# A helical minibinder for PatD

A tyrosine stands beside a methionine on a helical stretch of the cyanobacterial heterocyst frequency control protein PatD, with basic side chains nearby. This protein was the target for a 63-residue minibinder made of two helices and a connecting loop. All structures and outcomes described here were computed, and none was measured.

Target sequence: MSIDAFRQSYAALHQQLEQFQAIAVQDDPQWMRTSFARIQQDFQQIVQQFDAIDLPHPIPACQTEISKQLRLLGMDVMYLQAARLSTTADNRRSQLLDRVEMLKGFCETVLSAISAEPT

Starting binder sequence: MRRSRRRRRRRRKLRIKLYQALQVIREALKPYRTMDPEEKEDTKEKISPFIKDLREQIRKFLD

A model of the two together, with the target as the first chain:
């Protein structure tokens, strides 16, 4: 039960990151802020809900990196929205998208590690 | 023995969180430090609450 819920929570987080990536390409600031806030909240729920479980390597390291990269992604959103020049905005959007790919990769690593665990 | 291991694990988690918060502040301020002065003024008000929140989280870890 709890391992299935853990897997489902990370699959949902991964899907939310894909949705955020699509929103960032369309440059909709209000949607970006809303989508990011939900991602951050969902990740906090995962950490809180499963904190009592000893998670196998590499999952704790992935969660540490996800936490760091989500805070930096929030700053990417702020910097993108503050950009005055289109070339600056393009560079910041590219950095933001690279960070989203990194975050998706960490989620994929977690999901792979769960699938490798017997029962 | 068991209380010692539990205290070590808790202290490790706190150190990781503190190190991450400091790294986030450093990396978050990096683009700001290299901005044109005019863009810095526009950006300062938008990032200041975010940085303030991170500094408060660090302060709580030290208490």
């Amino acid at each position: 039960m709890s391992i299935d819920a853990f897997r489902q929570s990370y699959a949902a987080l991964h899907q939310q990151l894909e949705q955020f990536q699509a929103i960032a390409v369309q440059d909709d600031p209000q949607w970006m802020r809303t989508s990011f806030a939900r991602i951050q909240q969902d990740f906090q729920q995962i950490v809180q809900q499963f904190d009592a479980i000893d998670l196998p390597h590499p999952i704790p390291a992935c969660q540490t990196e996800i936490s760091k990269q989500l805070r930096l992604l929030g700053m990417d959103v702020m910097y993108l929205q503050a950009a005055r020049l289109s070339t600056t905005a393009d560079n910041r959007r590219s950095q933001l998208l690279d960070r989203v790919e990194m975050l998706k990769g960490f989620c994929e690593t977690v999901l792979s590690a769960i699938s490798a665990e017997p029962t | 023995m068991r209380r010692s291991r539990r205290r070590r694990r808790r202290r490790r988690k706190l150190r990781i969180k503190l190190y991450q918060a400091l790294q986030v502040i450093r990396e978050a301020l990096k683009p700001y430090r290299t901005m044109d002065p005019e863009e810095k003024e526009d950006t300062k008000e938008k990032i200041s609450p975010f940085i303030k929140d991170l500094r408060e989280q660090i302060r709580k870890f030290l208490d």

Each mutant was compared with the parent sequence, meaning the best design up to that point.

## The binder's helices and connecting loop

The first mutant, K13E/L29A/Y32H, altered the binder's first helix. The starting design had no reliable placement on PatD, so the old residues had no identifiable partners. With these mutations installed, the binder was predicted to be inferior. Its position stayed uncertain, and no contact could explain the effect of reversing a charge and shrinking two large side chains.

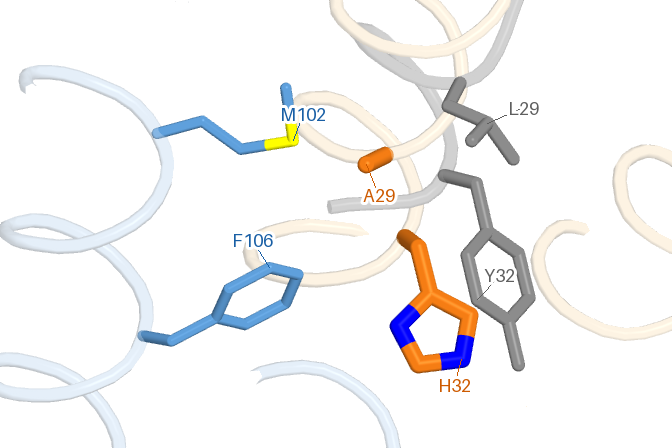
Y32H and L29A are shown with target M102 and F106, the old binder laid onto the new pose, with old side chains gray, new ones orange and target residues blue. These views use one predicted model apiece and draw its polar contacts as dashes; the discussion ignores those that don't recur across predictions.

R9Q/E39R/T43E removed a positive charge from the first helix and changed two polar residues in the second, none with a known partner. The mutant was modelled as a worse binder than the parent sequence. It too failed to settle on the target, leaving the cause open.

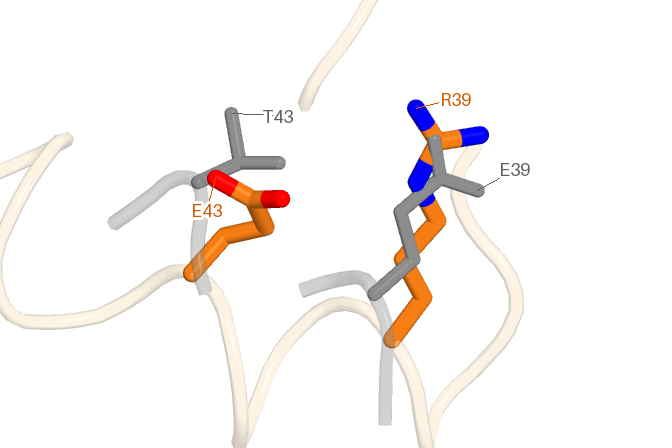
E39R and T43E are shown with the old binder laid onto the new pose and no target residue close enough to draw.

L29D/Y32N replaced the still unplaced leucine and tyrosine of the first helix with short polar residues. The computed result was a loss in affinity, again without a defined complex. Aspartate and asparagine are relatively poor helix formers, which may have contributed.

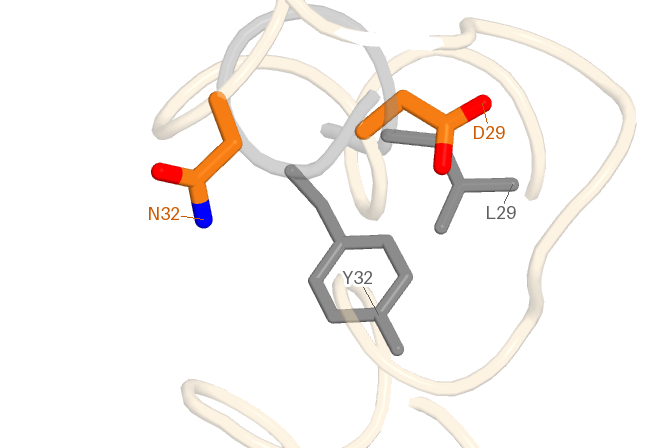
L29D and Y32N are shown with the old binder laid onto the new pose and no target residue near enough to appear.

A21G/T43D changed one residue in each helix, neither with an established contact. The prediction marked it as probably a worse binder. No dependable pose emerged, although glycine's tendency to loosen a helix offered one possible reason.

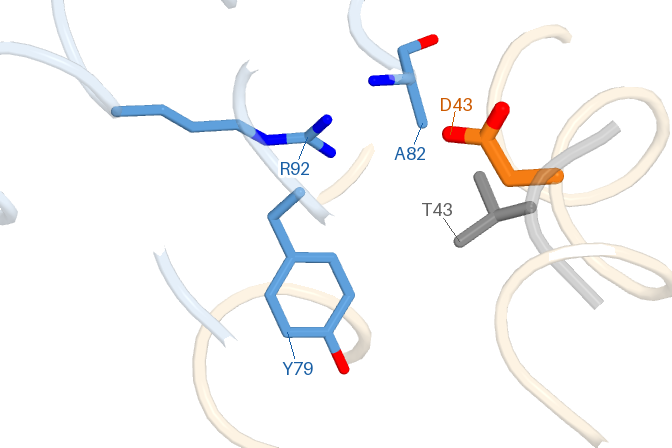
T43D is shown with target Y79, A82 and R92.

E38K/K46R/L54F changed three second-helix residues that had no assigned partners. Introduced into the binder, these mutations left the predicted affinity about the same. The mutant did adopt a definable pose, with binder R46 against target A82, F54 against target R71, and K38 making no consistent contact. These contacts brought no clear advantage, and the parent sequence was kept.

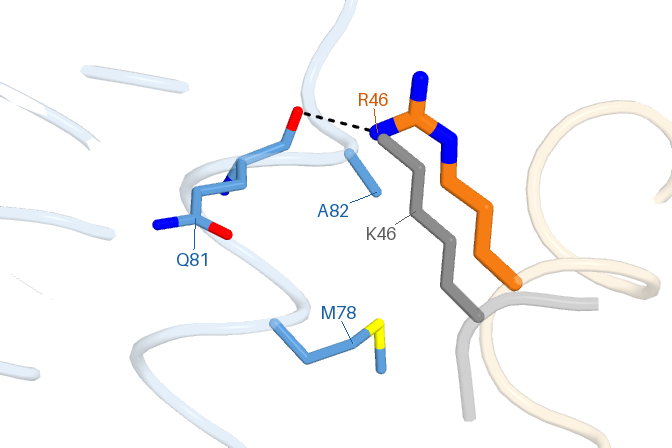
K46R is shown with target M78, Q81 and A82.

E38D/P49K shortened an acidic side chain and replaced a proline in the second helix, both without known contacts. The expected affinity trailed that of the parent sequence. Removing a proline often helps a helix, but this mutant could not be placed reliably and the decline went unexplained.

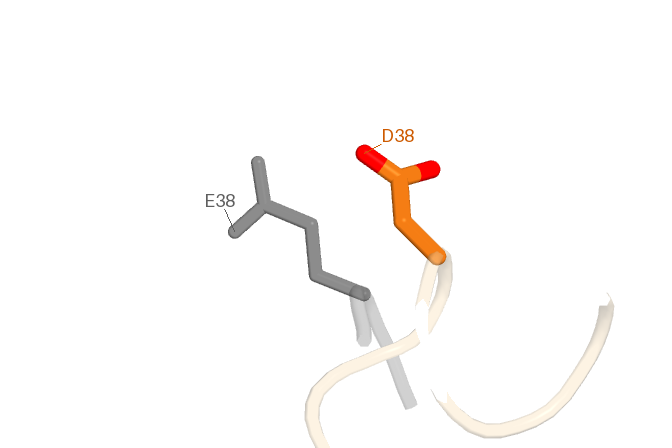
E38D is shown with the old binder laid onto the new pose and no target residue within drawing range.

M35N/E38H/Q57Y altered the loop and the second helix, where the old residues likewise lacked defined partners. With these changes the binder was predicted to be inferior. Its pose was too uncertain to suggest why.

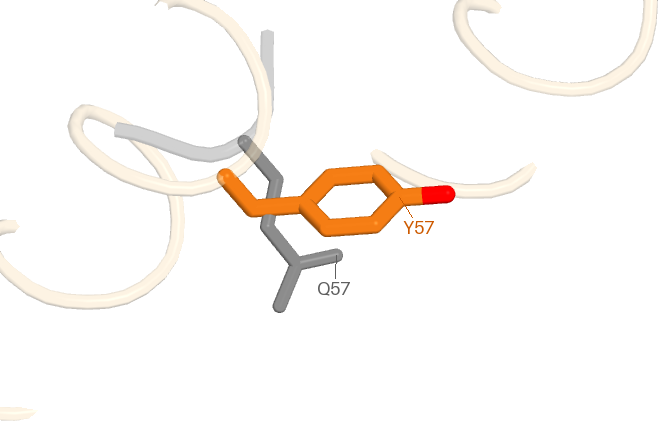
Q57Y is shown with the old binder laid onto the new pose and no target residue close by.

A28S/L29M/D42N made modest chemical changes to three more residues with no established contacts. The mutant was modelled as about as good a binder as the parent sequence. It remained without a settled position and was not retained.

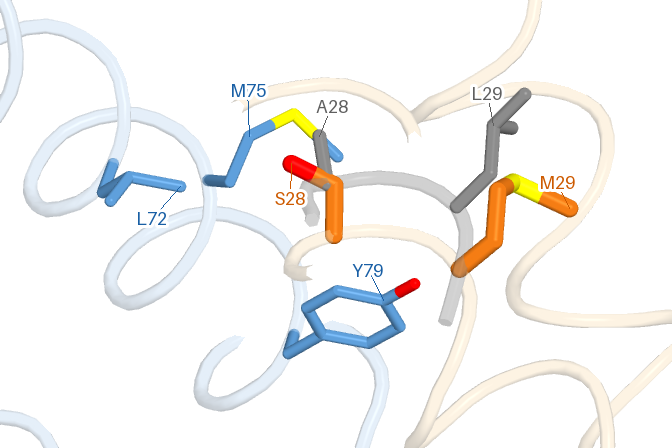
A28S and L29M are shown with target L72, M75 and Y79.

Q20T/L54Q shortened a polar side chain in the first helix and made a hydrophobic position polar in the second. Neither old residue had a known partner. The computed result was a large gain in affinity, and this mutant became the parent sequence. The binder now had a defined pose, in which T20 rested against target K68 and Q54 grazed target R71. Threonine's methyl group could suit the hydrocarbon stem of a lysine, and glutamine could suit the polar end of an arginine. The share due to each mutation was unknown.

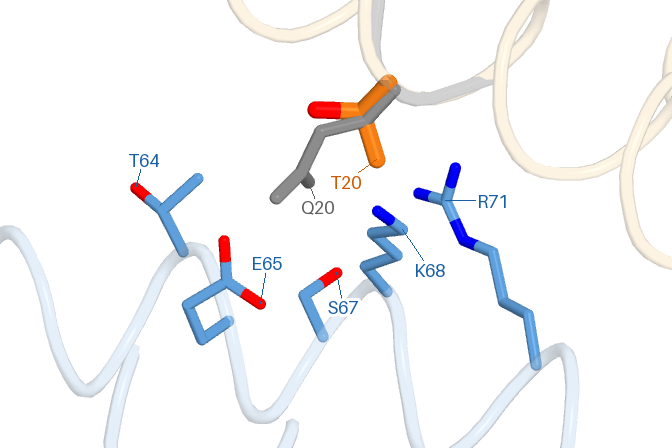
Q20T is shown with target T64, E65, S67, K68 and R71.

## The target surface around M75, Y79 and R84

In the parent sequence for R2P/A28T/D42I, binder R2 had no consistent contact. A28 lay against target M75 and made a backbone hydrogen bond to Y79, while D42 formed a salt bridge with target R84. The mutant was predicted to be a worse binder. T28 kept the alanine's contacts, P2 stayed out of the interface, and I42 only brushed R84. Binder V24 also shifted from target K68 to L72. The lost salt bridge or a proline in the first helix might have been costly, but neither was tested alone.

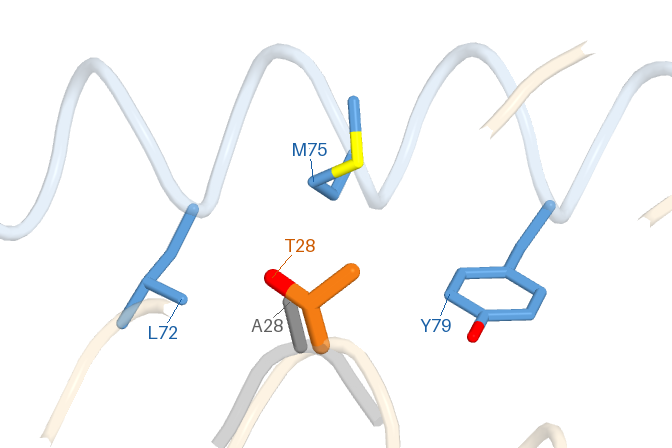
A28T is shown with target L72, M75 and Y79.

L29K/P31T/E38D changed a leucine that grazed target Y79, a proline that packed against that ring, and a glutamate paired with target R84. Together the mutations compromised the predicted affinity. T31 still packed against Y79, but K29 made no lasting contact and the shorter D38 scarcely reached R84. Binder Y32 left Y79 and I47 left M75, while V24, D42 and F50 gained packing on L72, R84 and M78, respectively. Loss of the salt bridge was one plausible contributor.

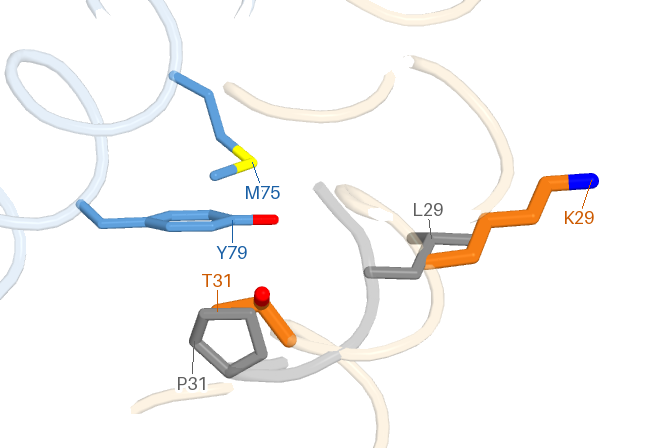
P31T and L29K are shown with target M75 and Y79.

A28L/K46A enlarged the alanine beside target M75 and Y79 and trimmed a lysine that lightly touched target M78, Q81 and A82. The expected affinity fell far below that of the parent sequence, and the defined pose disappeared. Leucine may have been too bulky for so close an approach, although the loss of the lysine could also have mattered.

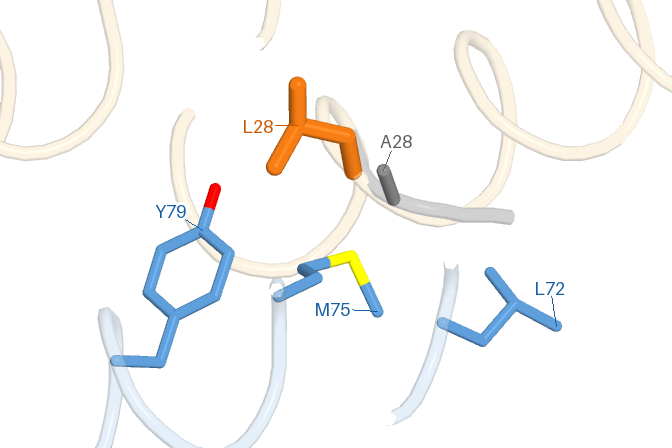
A28L is shown with target L72, M75 and Y79.

P31T/D42I/T43N changed two binder residues that packed against target Y79, along with the aspartate paired with R84. With these installed, the binder was predicted to be superior, and it became the parent sequence. T31 and N43 both stayed against Y79, and I42 packed on A82 and R84. Elsewhere, binder V24 gained contact with L72, E39 with T88 and K46 with A82. Binder Y32, I47 and F50 lost their packing on Y79, M75 and R71, respectively.

Hydrophobic contact with an alanine and an arginine's stem may have compensated for the salt bridge. However, P31T and D42I had each appeared in a poorer mutant, so their value seemed to depend on the accompanying changes.

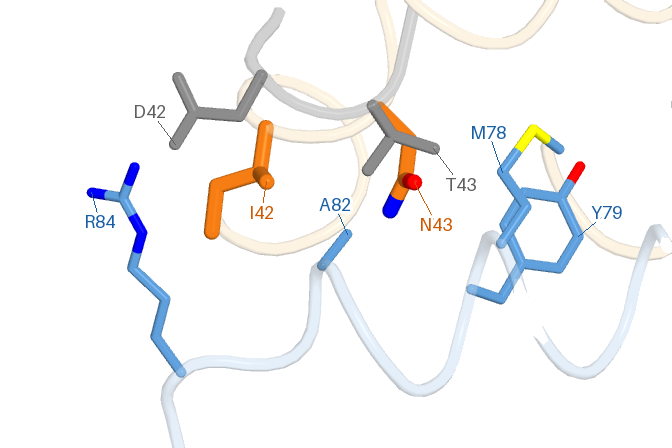
T43N and D42I are shown with target M78, Y79, A82 and R84.

A28S/N43Q added a hydroxyl to the alanine touching target M75 and Y79 and lengthened the asparagine lying against Y79. The mutant was modelled as a worse binder than the parent sequence. Q43 kept its packing and added a hydrogen bond to the backbone of Y79, and binder I47 also reached that tyrosine. S28 retained the backbone hydrogen bond but lost M75, while binder F50 lost M78. The new hydrogen bond may not have repaid the loss of methionine packing.

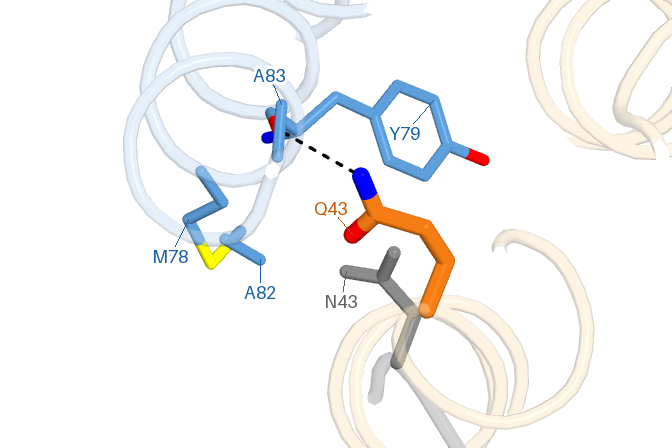
N43Q is shown with target M78, Y79, A82 and A83.

## The target surface around R71 and L72

L18A/A28T shortened a binder leucine with no consistent target contact and enlarged the alanine that met M75 and Y79. The computed result was a large gain in affinity, and both mutations were carried forward. A18 remained outside the interface, and T28 only lightly touched L72 and Y79. Binder I47 gained packing on Y79 and F50 on R71, whereas I16, V24 and K46 lost theirs on T64, L72 and A82.

The mutated residues' own contacts did not explain the improvement, which may have come from a reseating of the helices. A28T had also been part of a poorer mutant, and neither mutation could be credited alone.

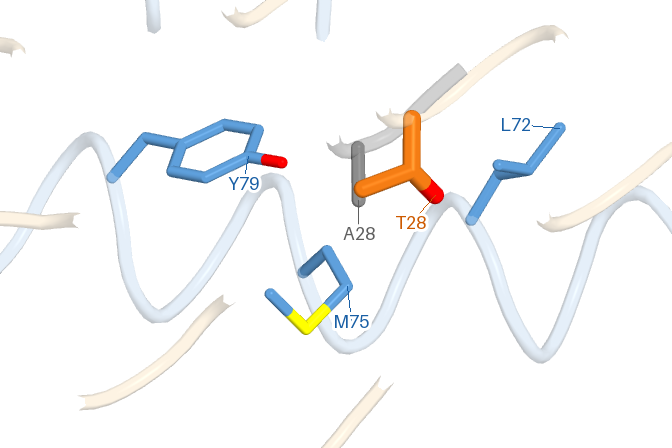
A28T is shown with target L72, M75 and Y79.

A21L/Q57E changed two binder residues that each grazed target R71. The prediction marked it as probably a neutral change. L21 packed against R71 and E57 formed a salt bridge with it, yet the parent sequence was kept. An exposed ion pair competes with water, which may have limited the benefit.

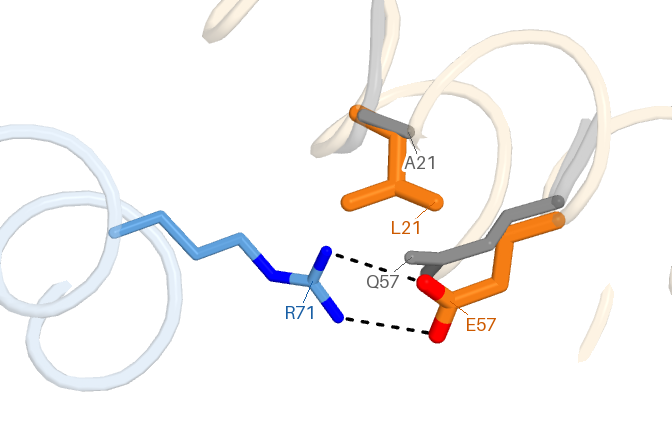
A21L and Q57E are shown with target R71.

## The interface as a whole

The best design carried L18A/Q20T/A28T/P31T/D42I/T43N/L54Q. It was predicted to bind far better than the starting design, with a confidently modelled interface.

Final binder sequence: MRRSRRRRRRRRKLRIKAYTALQVIRETLKTYRTMDPEEKEINKEKISPFIKDQREQIRKFLD

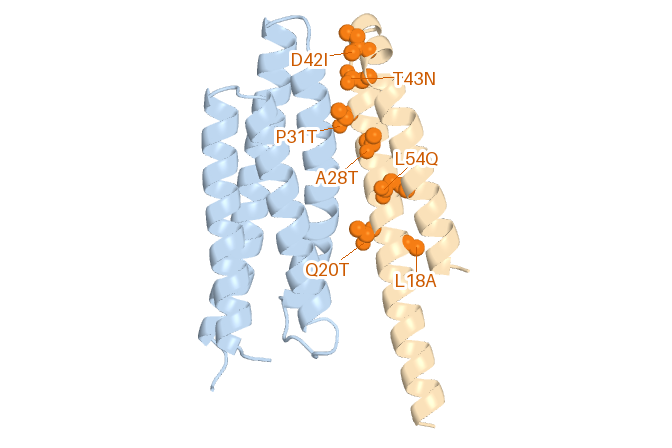
The final complex is shown with the target pale blue, the binder pale orange and side chains that differ from the start as orange spheres.

The predictions favored a binder that surrounded target Y79 with small polar and hydrophobic side chains, here T31, M35, N43 and I47. They also favored packing along K68 by binder T20, Q23 and V24. Target R71 took the nonpolar V24 and F50 together with a hydrogen bond from Q54. F50 also covered M75, while the long side chains of E27 and K46 lay against L72 and M78. At the edges, the favored design placed hydrophobic I42 against target R84, acidic E39 against T88 and R92, and basic R9 opposite D54.

Because the mutations came in groups, the cautions are tentative. The predictions favored alanine or threonine at binder position 28 and disfavored the mutant with leucine there. They also went against both mutants that shortened E38 to aspartate, and against those that placed an acid at 43. An extra hydrogen bond to Y79 or salt bridge to R71 brought no predicted gain in the mutants that made one, so the models favored preserving the packing from K68 through Y79 over simply adding polar bonds.